Q: How can an antibody grip a bacterial ester cyclase at a site where charged and polar groups, costly to strip of water, mingle with nonpolar patches?

Target: MSLVEQNKAILNRYMTAVNNHTVMDVLDLFADNFTDSSAPPGMPSGKEGFLAAHQVLETAFPDVRFTIDKVIAEGDKIGVVATGSGTNAGPFFGIPATGKTVTWWGVRLLRIENGKIAEAWGVFDQMGILQQMGVIPP

Starting antibody Fv: VH: QVQLTESGPGLVAPSQSLSITCTVSGFSLKYYNIHWVRQPPGKGLEWLVVIGYDGEKSYNSALKSRLSISKDNSKSQVFLKMNSLQTDDTAMYYCARNHRMDYWGQGTTLTVSS VL: DIELTQSPATLSVTPGDSVSLSCRASQSVKRLLHWYQQKSHESPRLLIKYADQLQSGIPSRFSGSGSGTDFTLSINSVETEDFGMYFCQQPFLSKGTFGGGTKLEIK

Co-folded model of the target and the binder:
């Protein structure tokens, strides 16, 4: 199996756990020295901080789910464009739940090292989320 | 090894206050929500309150005036307080992690009796 | 507040029977509904999450279905260890509301 195929398999296992809300069951996919290079200031950049970001989304959108739109893999890197969606049934950064269905897009870049996720970058359309929640105008 | 453990006074007189502690291990309270749920003897489950990873709180509307919740992230502890106890507050009290409650403590019994 | 109504209150069956337990929400909770089992003298245990997803370690004879307001927990070929209480729960609007429960008991 090629390196690209192996790395795509790692991505698929990770994304499956994300969509099943079971990322704690796949901690073995992450390198011991994993770092989230896009972690917000004041947030830990290791595995626990990265997993906590999933809790932020799951709190706001308990049914959150991502659909992969595009995948690019080259060398030790995998880039993903994905659409997230969910029901705003909990607070989002202190903003009360609205009950609305919310959809956004984002990108994530993963670096794989020795068969494990070693580094992550990512960003998603937070403005679009806030607009759909009615916090800011369309 | 995710664990939650409840501890409380066991027996309390009517009109007094309850303080129960949920001590957690295997995860950080900075990143996870904690719920309190009680069960009177022979009865069903009654959700009480949640404290969020960010400290935000949501209460059972019928009990809100008597409940308070707080936490100390550095001690890995969540504190439930209930005022004006009556005999029908006798129950098993549980803490559980996150909205899907995939991890529960073993519970602690509170008896309210004169 | 969203109310969850479970029926029947009690279900008496013989081991080997297949059964269905109902949970109805007073307004749509989409697929945000979880099912729990509680055996005598034990803490509740998560069985089904998000209406139809089997929790890790739960036997495949358990399944869930439904969305919106009507949800079903099914047990195919009840085992003696399955007797106990079953609760549905929804987290909508930052609540943890439970249904009143269904007691599954031996006939």
């Amino acid at each position: 199996m090629s390196l690209v195929e192996q790395n795509k398999a790692i991505l698929n296992r990770y994304m499956t756990a994300v969509n099943n809300h079971t990322v704690m069951d796949v901690l073995d996919l992450f390198a011991d020295n994993f770092t989230d290079s896009s972690a917000p200031p004041g947030m830990p950049s290791g595995k626990e901080g990265f997993l906590a970001a999933h809790q932020v989304l799951e709190t706001a959108f308990p049914d959150v789910r991502f659909t992969i739109d595009k995948v690019i893999a080259e060398g030790d890197k995998i880039g993903v464009v994905a659409t997230g969606s969910g029901t705003n049934a909990g607070p989002f950064f202190g903003i009360p739940a609205t009950g609305k269905t919310v959809t956004w897009w984002g990108v994530r870049l993963l670096r794989i090292e020795n068969g494990k996720i070693a580094e992550a970058w990512g960003v998603f359309d937070q403005m679009g989320i806030l607009q759909q929640m009615g916090v800011i105008p369309p | 090894q995710v664990q939650l453990t409840e501890s409380g006074p066991g027996l309390v007189a009517p009109s007094q206050s309850l303080s129960i502690t949920c001590t957690v291990s295997g995860f950080s309270l900075k990143y996870y929500n904690i719920h309190w749920v009680r069960q009177p003897p022979g009865k069903g489950l009654e959700w009480l309150v949640v404290i969020g990873y960010d400290g935000e709180k949501s209460y059972n509307s019928a009990l809100k005036s008597r409940l308070s919740i707080s936490k100390d992230n550095s001690k890995s502890q969540v504190f439930l307080k209930m005022n004006s106890l009556q005999t029908d507050d006798t129950a098993m009290y549980y803490c559980a992690r996150n909205h899907r409650m995939d991890y529960w403590g073993q519970g602690t019994t509170l008896t309210v009796s004169s | 507040d969203i109310e969850l109504t479970q029926s029947p209150a009690t279900l008496s069956v013989t081991p080997g029977d297949s059964v269905s337990l109902s949970c109805r929400a007073s307004q749509s909770v989409k697929r945000l509904l979880h099912w729990y089992q509680q055996k005598s003298h034990e803490s509740p245990r998560l069985l089904i999450k998000y209406a139809d997803q089997l929790q890790s370690g739960i036997p495949s004879r358990f399944s869930g279905s439904g969305s919106g307001t009507d949800f079903t927990l099914s047990i195919n070929s009840v085992e003696t260890e399955d007797f106990g209480m079953y609760f549905c729960q929804q987290p909508f609007l930052s609540k943890g509301t439970f249904g009143g429960g269904t007691k599954l008991e031996i006939k």

A: In principle, by covering the nonpolar patches while giving buried polar groups new partners. All structures and binding effects here come from computer prediction, not laboratory measurement. Numbering is sequential along each chain; antibody residues carry VH or VL, and the rest are the target's. Each mutant is compared with the reference, the best design so far.

Q: What does VL L32W+Y50I do, in CDR-L1 and CDR-L2?

A: Predicted binding is weaker. Neither the starting design nor this mutant docks reliably, so contacts cannot explain why.

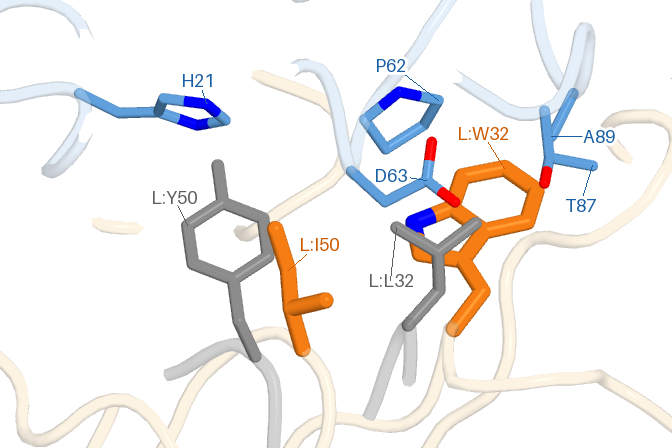
VL L32W+Y50I near Pro62 and Asp63, with old side chains gray, new ones orange and target residues blue. Only one of the repeated predictions is pictured each time, with dashes for its possible hydrogen bonds; the discussion ignores those that don't recur across predictions.

Q: And VL Q53E+S94K, in CDR-L2 and CDR-L3?

A: Predicted binding is much stronger, and this becomes the reference. A well-defined pose appears, with VL Glu53 forming a salt bridge to Arg65 and VL Lys94 resting against Pro91. Charge pairing plausibly helps, though the two changes share the credit.

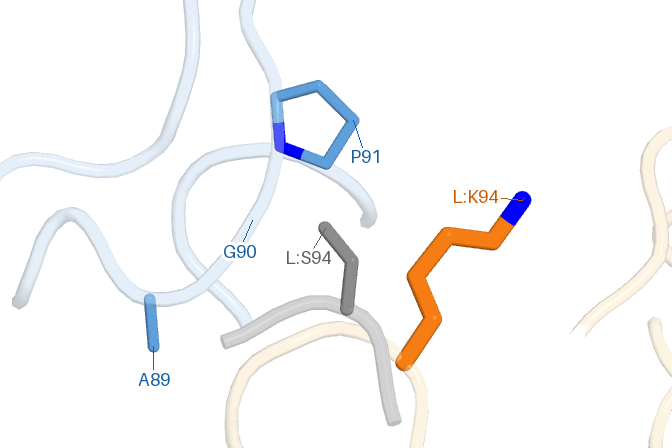
VL S94K beside Ala89, Gly90 and Pro91.

Q: What about VH Y31N+Y32M in CDR-H1?

A: Computed binding goes down sharply. Both replacements still touch Met24, but hydrogen bonds from VH Tyr31 to Glu48 and VH Tyr32 to Asp25 disappear. Tyrosine's combination of broad ring and far-reaching hydroxyl may suit this mixed surface.

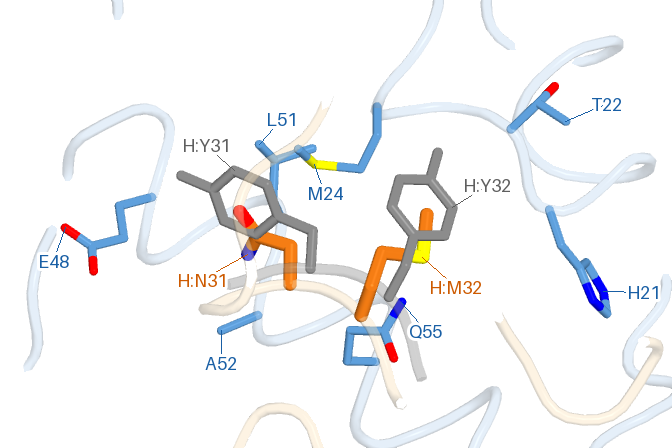
VH Y31N+Y32M near Met24, Glu48 and Gln55.

Q: VH K30S+Y31I, in the same loop?

A: It is predicted to weaken binding greatly. VH Lys30 and VH Tyr31 both engage Glu48 in the reference, by salt bridge and hydrogen bond. The mutant has no dependable pose, perhaps because both links go at once.

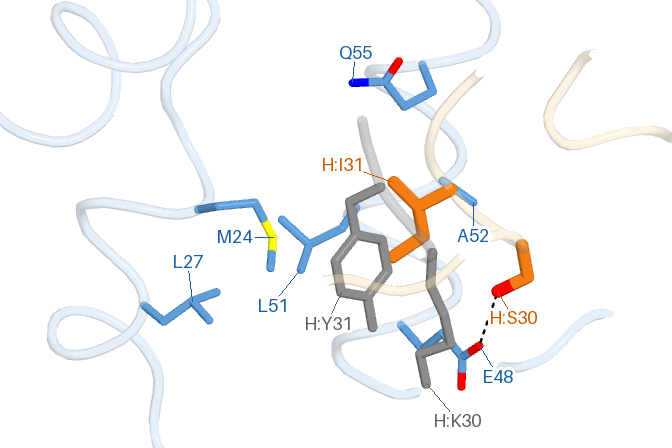
VH K30S+Y31I near Met24 and Glu48.

Q: How does VL L32I+P91L fare, in CDR-L1 and CDR-L3?

A: Predicted binding is far weaker. VL Ile32 keeps leucine's contacts with Pro62 and Asp63 but loses Thr87, possibly because it branches nearer the backbone. Neither residue at VL 91 steadily touches the target, and the backbone hydrogen bond between VL Leu93 and Ala89 breaks.

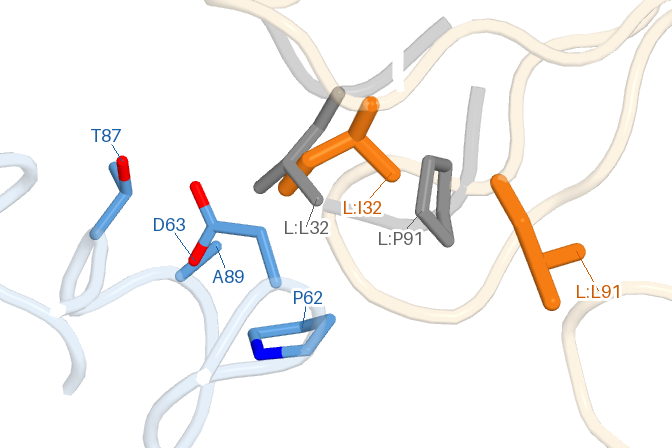
VL L32I+P91L near Pro62, Asp63 and Thr87.

Q: VH G52W in CDR-H2 + VL K94S?

A: Computed binding goes down. The tryptophan reaches Thr59, Gly90 and Pro91, where glycine has no lasting contact, but VL Ser94 gives up lysine's hold on Pro91. The pose shifts, taking both CDR-H1 tyrosines off Met24.

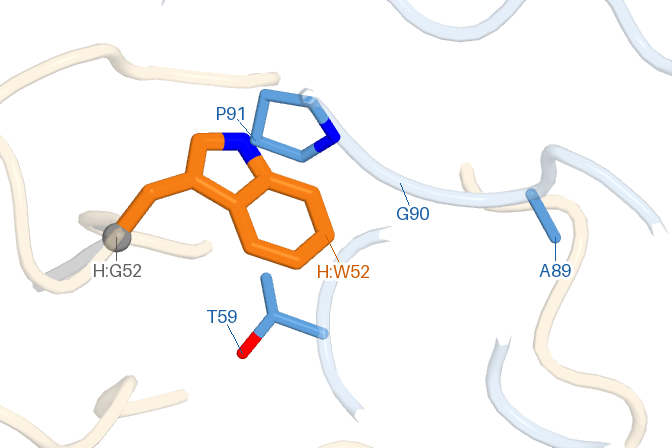
VH G52W near Thr59 and Pro91, with the old binder overlaid on the new pose.

Q: And VH G52W + VL P91L?

A: This is predicted to strengthen binding, and both changes carry forward. VH Trp52 again covers Thr59, Gly90 and Pro91, a plausible seat for a flat ring. As the pose moves, VH Tyr31 gains Met43 and Ala52, while VH Lys30 loses its salt bridge. VL Leu91 has no steady contact, yet the tryptophan's accompanying change evidently matters.

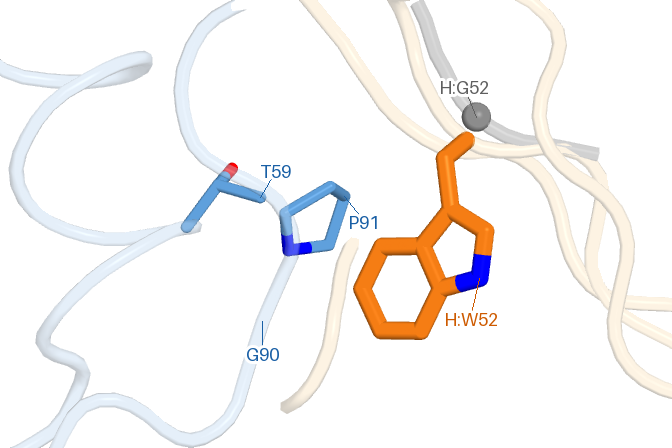
VH G52W against Thr59, Gly90 and Pro91, with the old binder overlaid on the new pose.

Q: What happens with VH W52G + VL F92N, the latter in CDR-L3?

A: Predicted binding is much weaker. The tryptophan's packing vanishes, as does that of VL Phe92 on Thr87, and VH Tyr31 slides back to Met24. Two small residues probably cannot replace the lost aromatic surface.

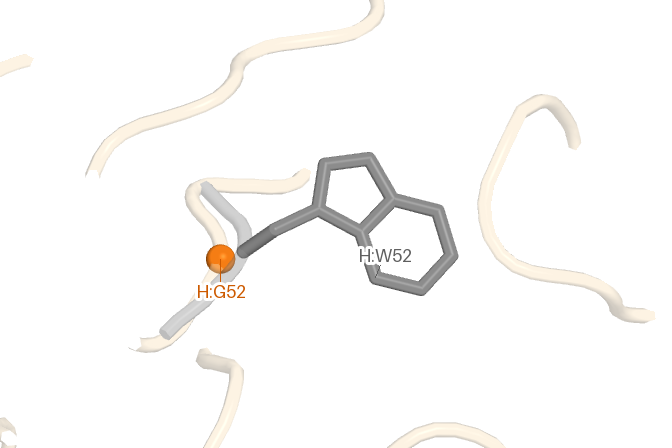
VH W52G, with the old binder overlaid on the new pose and no target residue close enough to draw.

Q: VH D54L in CDR-H2 + VL K94S?

A: Computed binding goes up, making this the reference. VH Leu54 trades aspartate's contact with Pro91 and hydrogen bond to the Gly94 backbone for nonpolar packing on Phe93. VL Lys94 only grazes Ala89 in the preceding pose, whereas serine hydrogen-bonds to that residue's backbone through both its hydroxyl and its own backbone. Either change could be responsible.

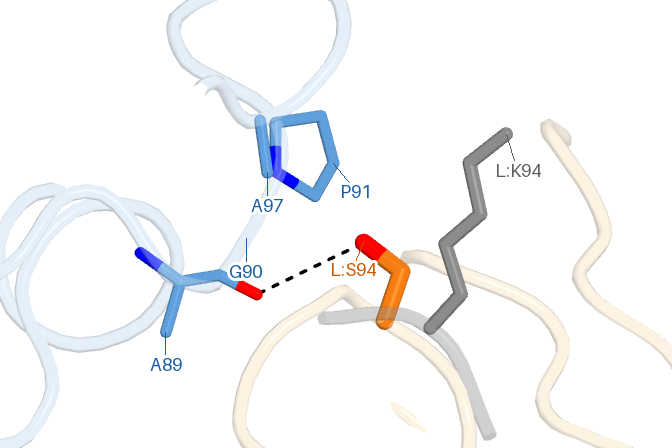
VL K94S beside Ala89, Gly90 and Pro91.

Q: What about VL L32F+L91I?

A: Predicted binding is far weaker. VL Phe32 keeps leucine's contacts and adds Ala89, while VL 91 loses only a faint touch there. Extra bulk may disturb the fit, since VL Lys30 and VL Lys49 lose hydrogen bonds to Thr101 and Asn20.

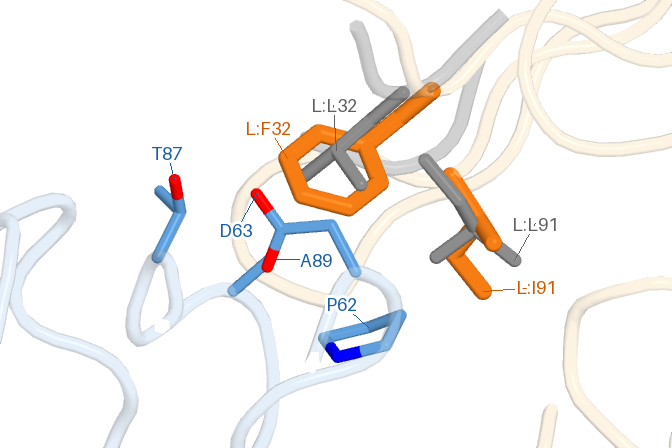
VL L32F+L91I near Pro62, Thr87 and Ala89.

Q: VH L54D + VL F92N?

A: The pair is predicted to weaken binding. VH Asp54 recovers its hydrogen bond to Gly94 but leaves Phe93, and VL Asn92 merely brushes Thr87 and Ala89 where phenylalanine lies against Thr87 and Gly99. The polar gain seems not to repay the lost packing.

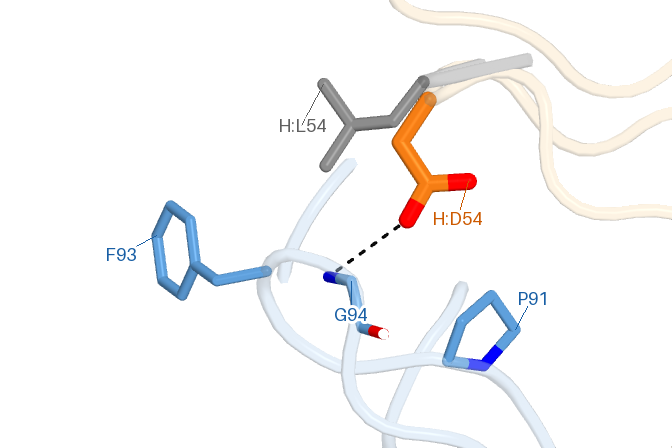
VH L54D near Pro91, Phe93 and Gly94.

Q: How about VH Y53G in CDR-H2 + VL L32M?

A: Computed binding goes down steeply. Glycine abandons the tyrosine's packing on Val56 and Thr59, and VH links to Gln55, Glu58 and Thr59 also break. VL Met32 retains leucine's contacts and adds Ala89, so the missing ring is the likelier cause.

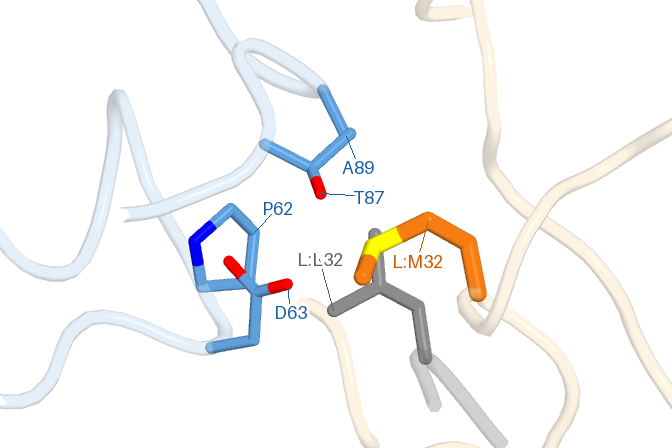
VL L32M near Pro62, Asp63, Thr87 and Ala89.

Q: VL F92H+G96A, both in CDR-L3?

A: Predicted binding is about the same, and the reference stays. VL His92 touches Thr87, Ala89 and Gly99 only lightly, while VL 96 has no steady contact either way. Firm phenylalanine packing thus appears dispensable here.

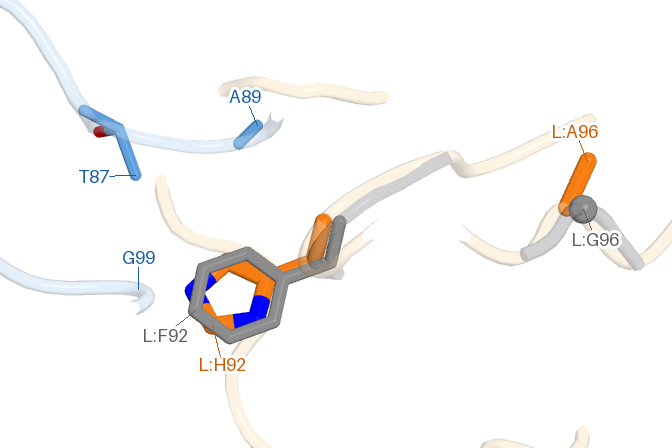
VL F92H+G96A near Thr87, Ala89 and Gly99.

Q: And VH Y31L+Y53F?

A: Predicted binding is weaker. VH Leu31 leaves Met43 and Val56 for Met24 and Leu51, while VH Phe53 keeps tyrosine's contacts and adds Ala52 and Gln55. The rearrangement may cost more than it gains, as VH Tyr32 and VH Asn98 both lose Gln55.

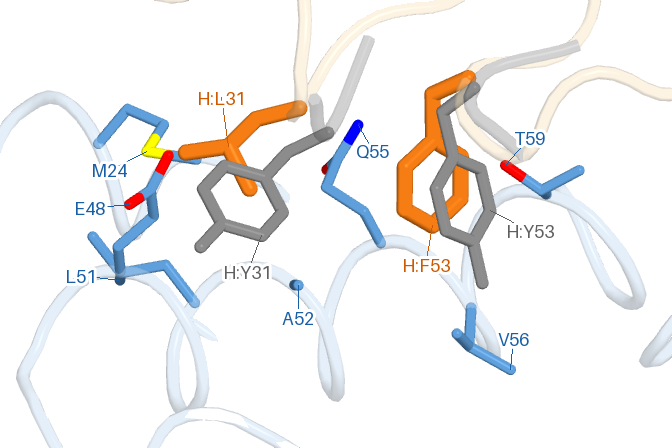
VH Y31L+Y53F near Met24, Ala52 and Val56, with the old binder overlaid on the new pose.

Q: What of VH R100E in CDR-H3 + VL R31K in CDR-L1?

A: Computed binding goes down. Charge reversal removes the salt bridge from VH Arg100 to Glu58. That probably outweighs any relief from VL Lys31 avoiding the like-charge approach of VL Arg31 to Arg65.

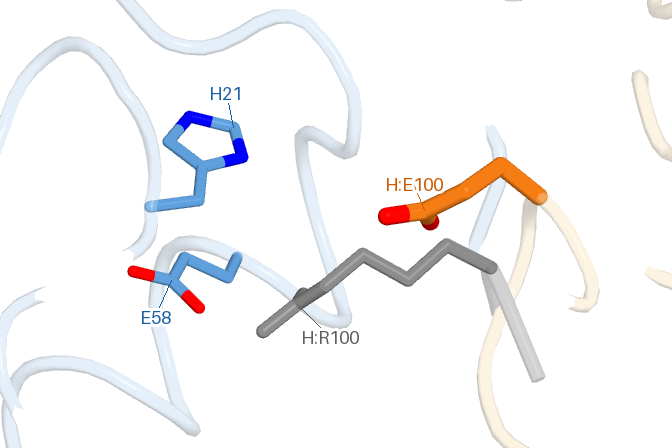
VH R100E near His21 and Glu58.

Q: VL S56K+L93T, in CDR-L2 and CDR-L3?

A: It is predicted to weaken binding. VL Lys56 replaces serine's hydrogen bond to Asp25 with a salt bridge, but VL Thr93 loses leucine's packing on Ala97, and the backbone bond between VL Ser94 and Ala89 breaks. The new charge pair apparently cannot compensate.

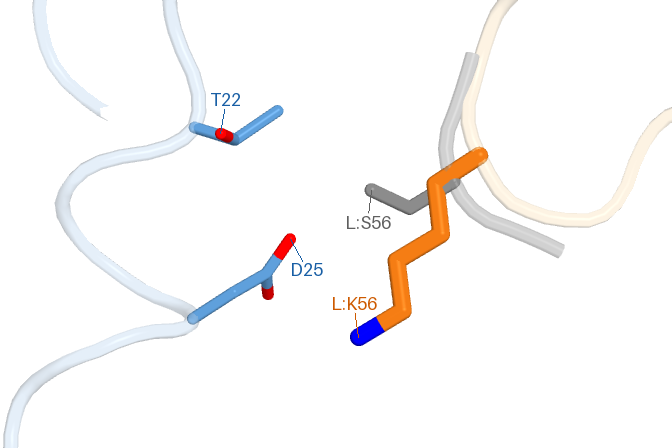
VL S56K near Thr22 and Asp25.

Q: Which design is best overall?

A: The one with VH G52W+D54L and VL Q53E+P91L, with VL 94 back at serine. Its predicted binding is far stronger than the start's, and its interface is confidently modelled.

Final design: VH: QVQLTESGPGLVAPSQSLSITCTVSGFSLKYYNIHWVRQPPGKGLEWLVVIWYLGEKSYNSALKSRLSISKDNSKSQVFLKMNSLQTDDTAMYYCARNHRMDYWGQGTTLTVSS VL: DIELTQSPATLSVTPGDSVSLSCRASQSVKRLLHWYQQKSHESPRLLIKYADELQSGIPSRFSGSGSGTDFTLSINSVETEDFGMYFCQQLFLSKGTFGGGTKLEIK

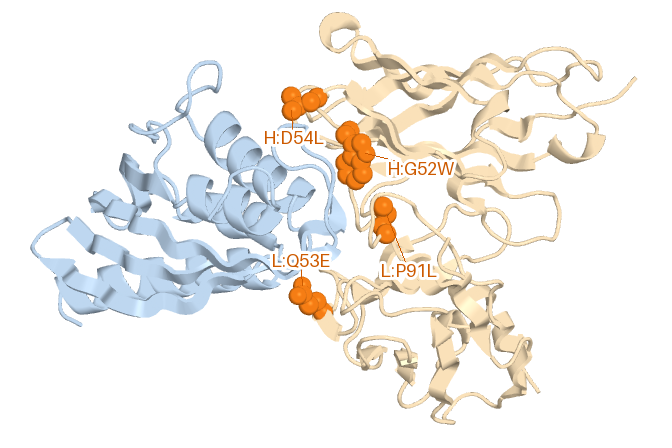
The final complex, target pale blue and binder pale orange, with side chains that differ from the start as orange spheres.

Q: What does this target want from a binder?

A: Changes come in pairs, so individual roles are inferred. The predictions favor aromatic and nonpolar cover: VH Tyr31, Tyr32 and Tyr53 along the target helix around Gln55 and Val56, VH Trp52 on Pro91, VH Leu54 on Phe93, VL Leu32 on Pro62 and VL Leu93 on Ala97. They also favor opposite charges, VL Glu53 facing Arg65 and VH Arg100 facing Glu58, and, in this pose, a small hydrogen-bonding VL Ser94 beside Ala89. VL 92 tolerates histidine as well as phenylalanine.

They argue against removing those VH rings, placing an acid opposite Glu58, or replacing VL Leu32, since every mutant doing so has weaker predicted binding, even when it adds contacts.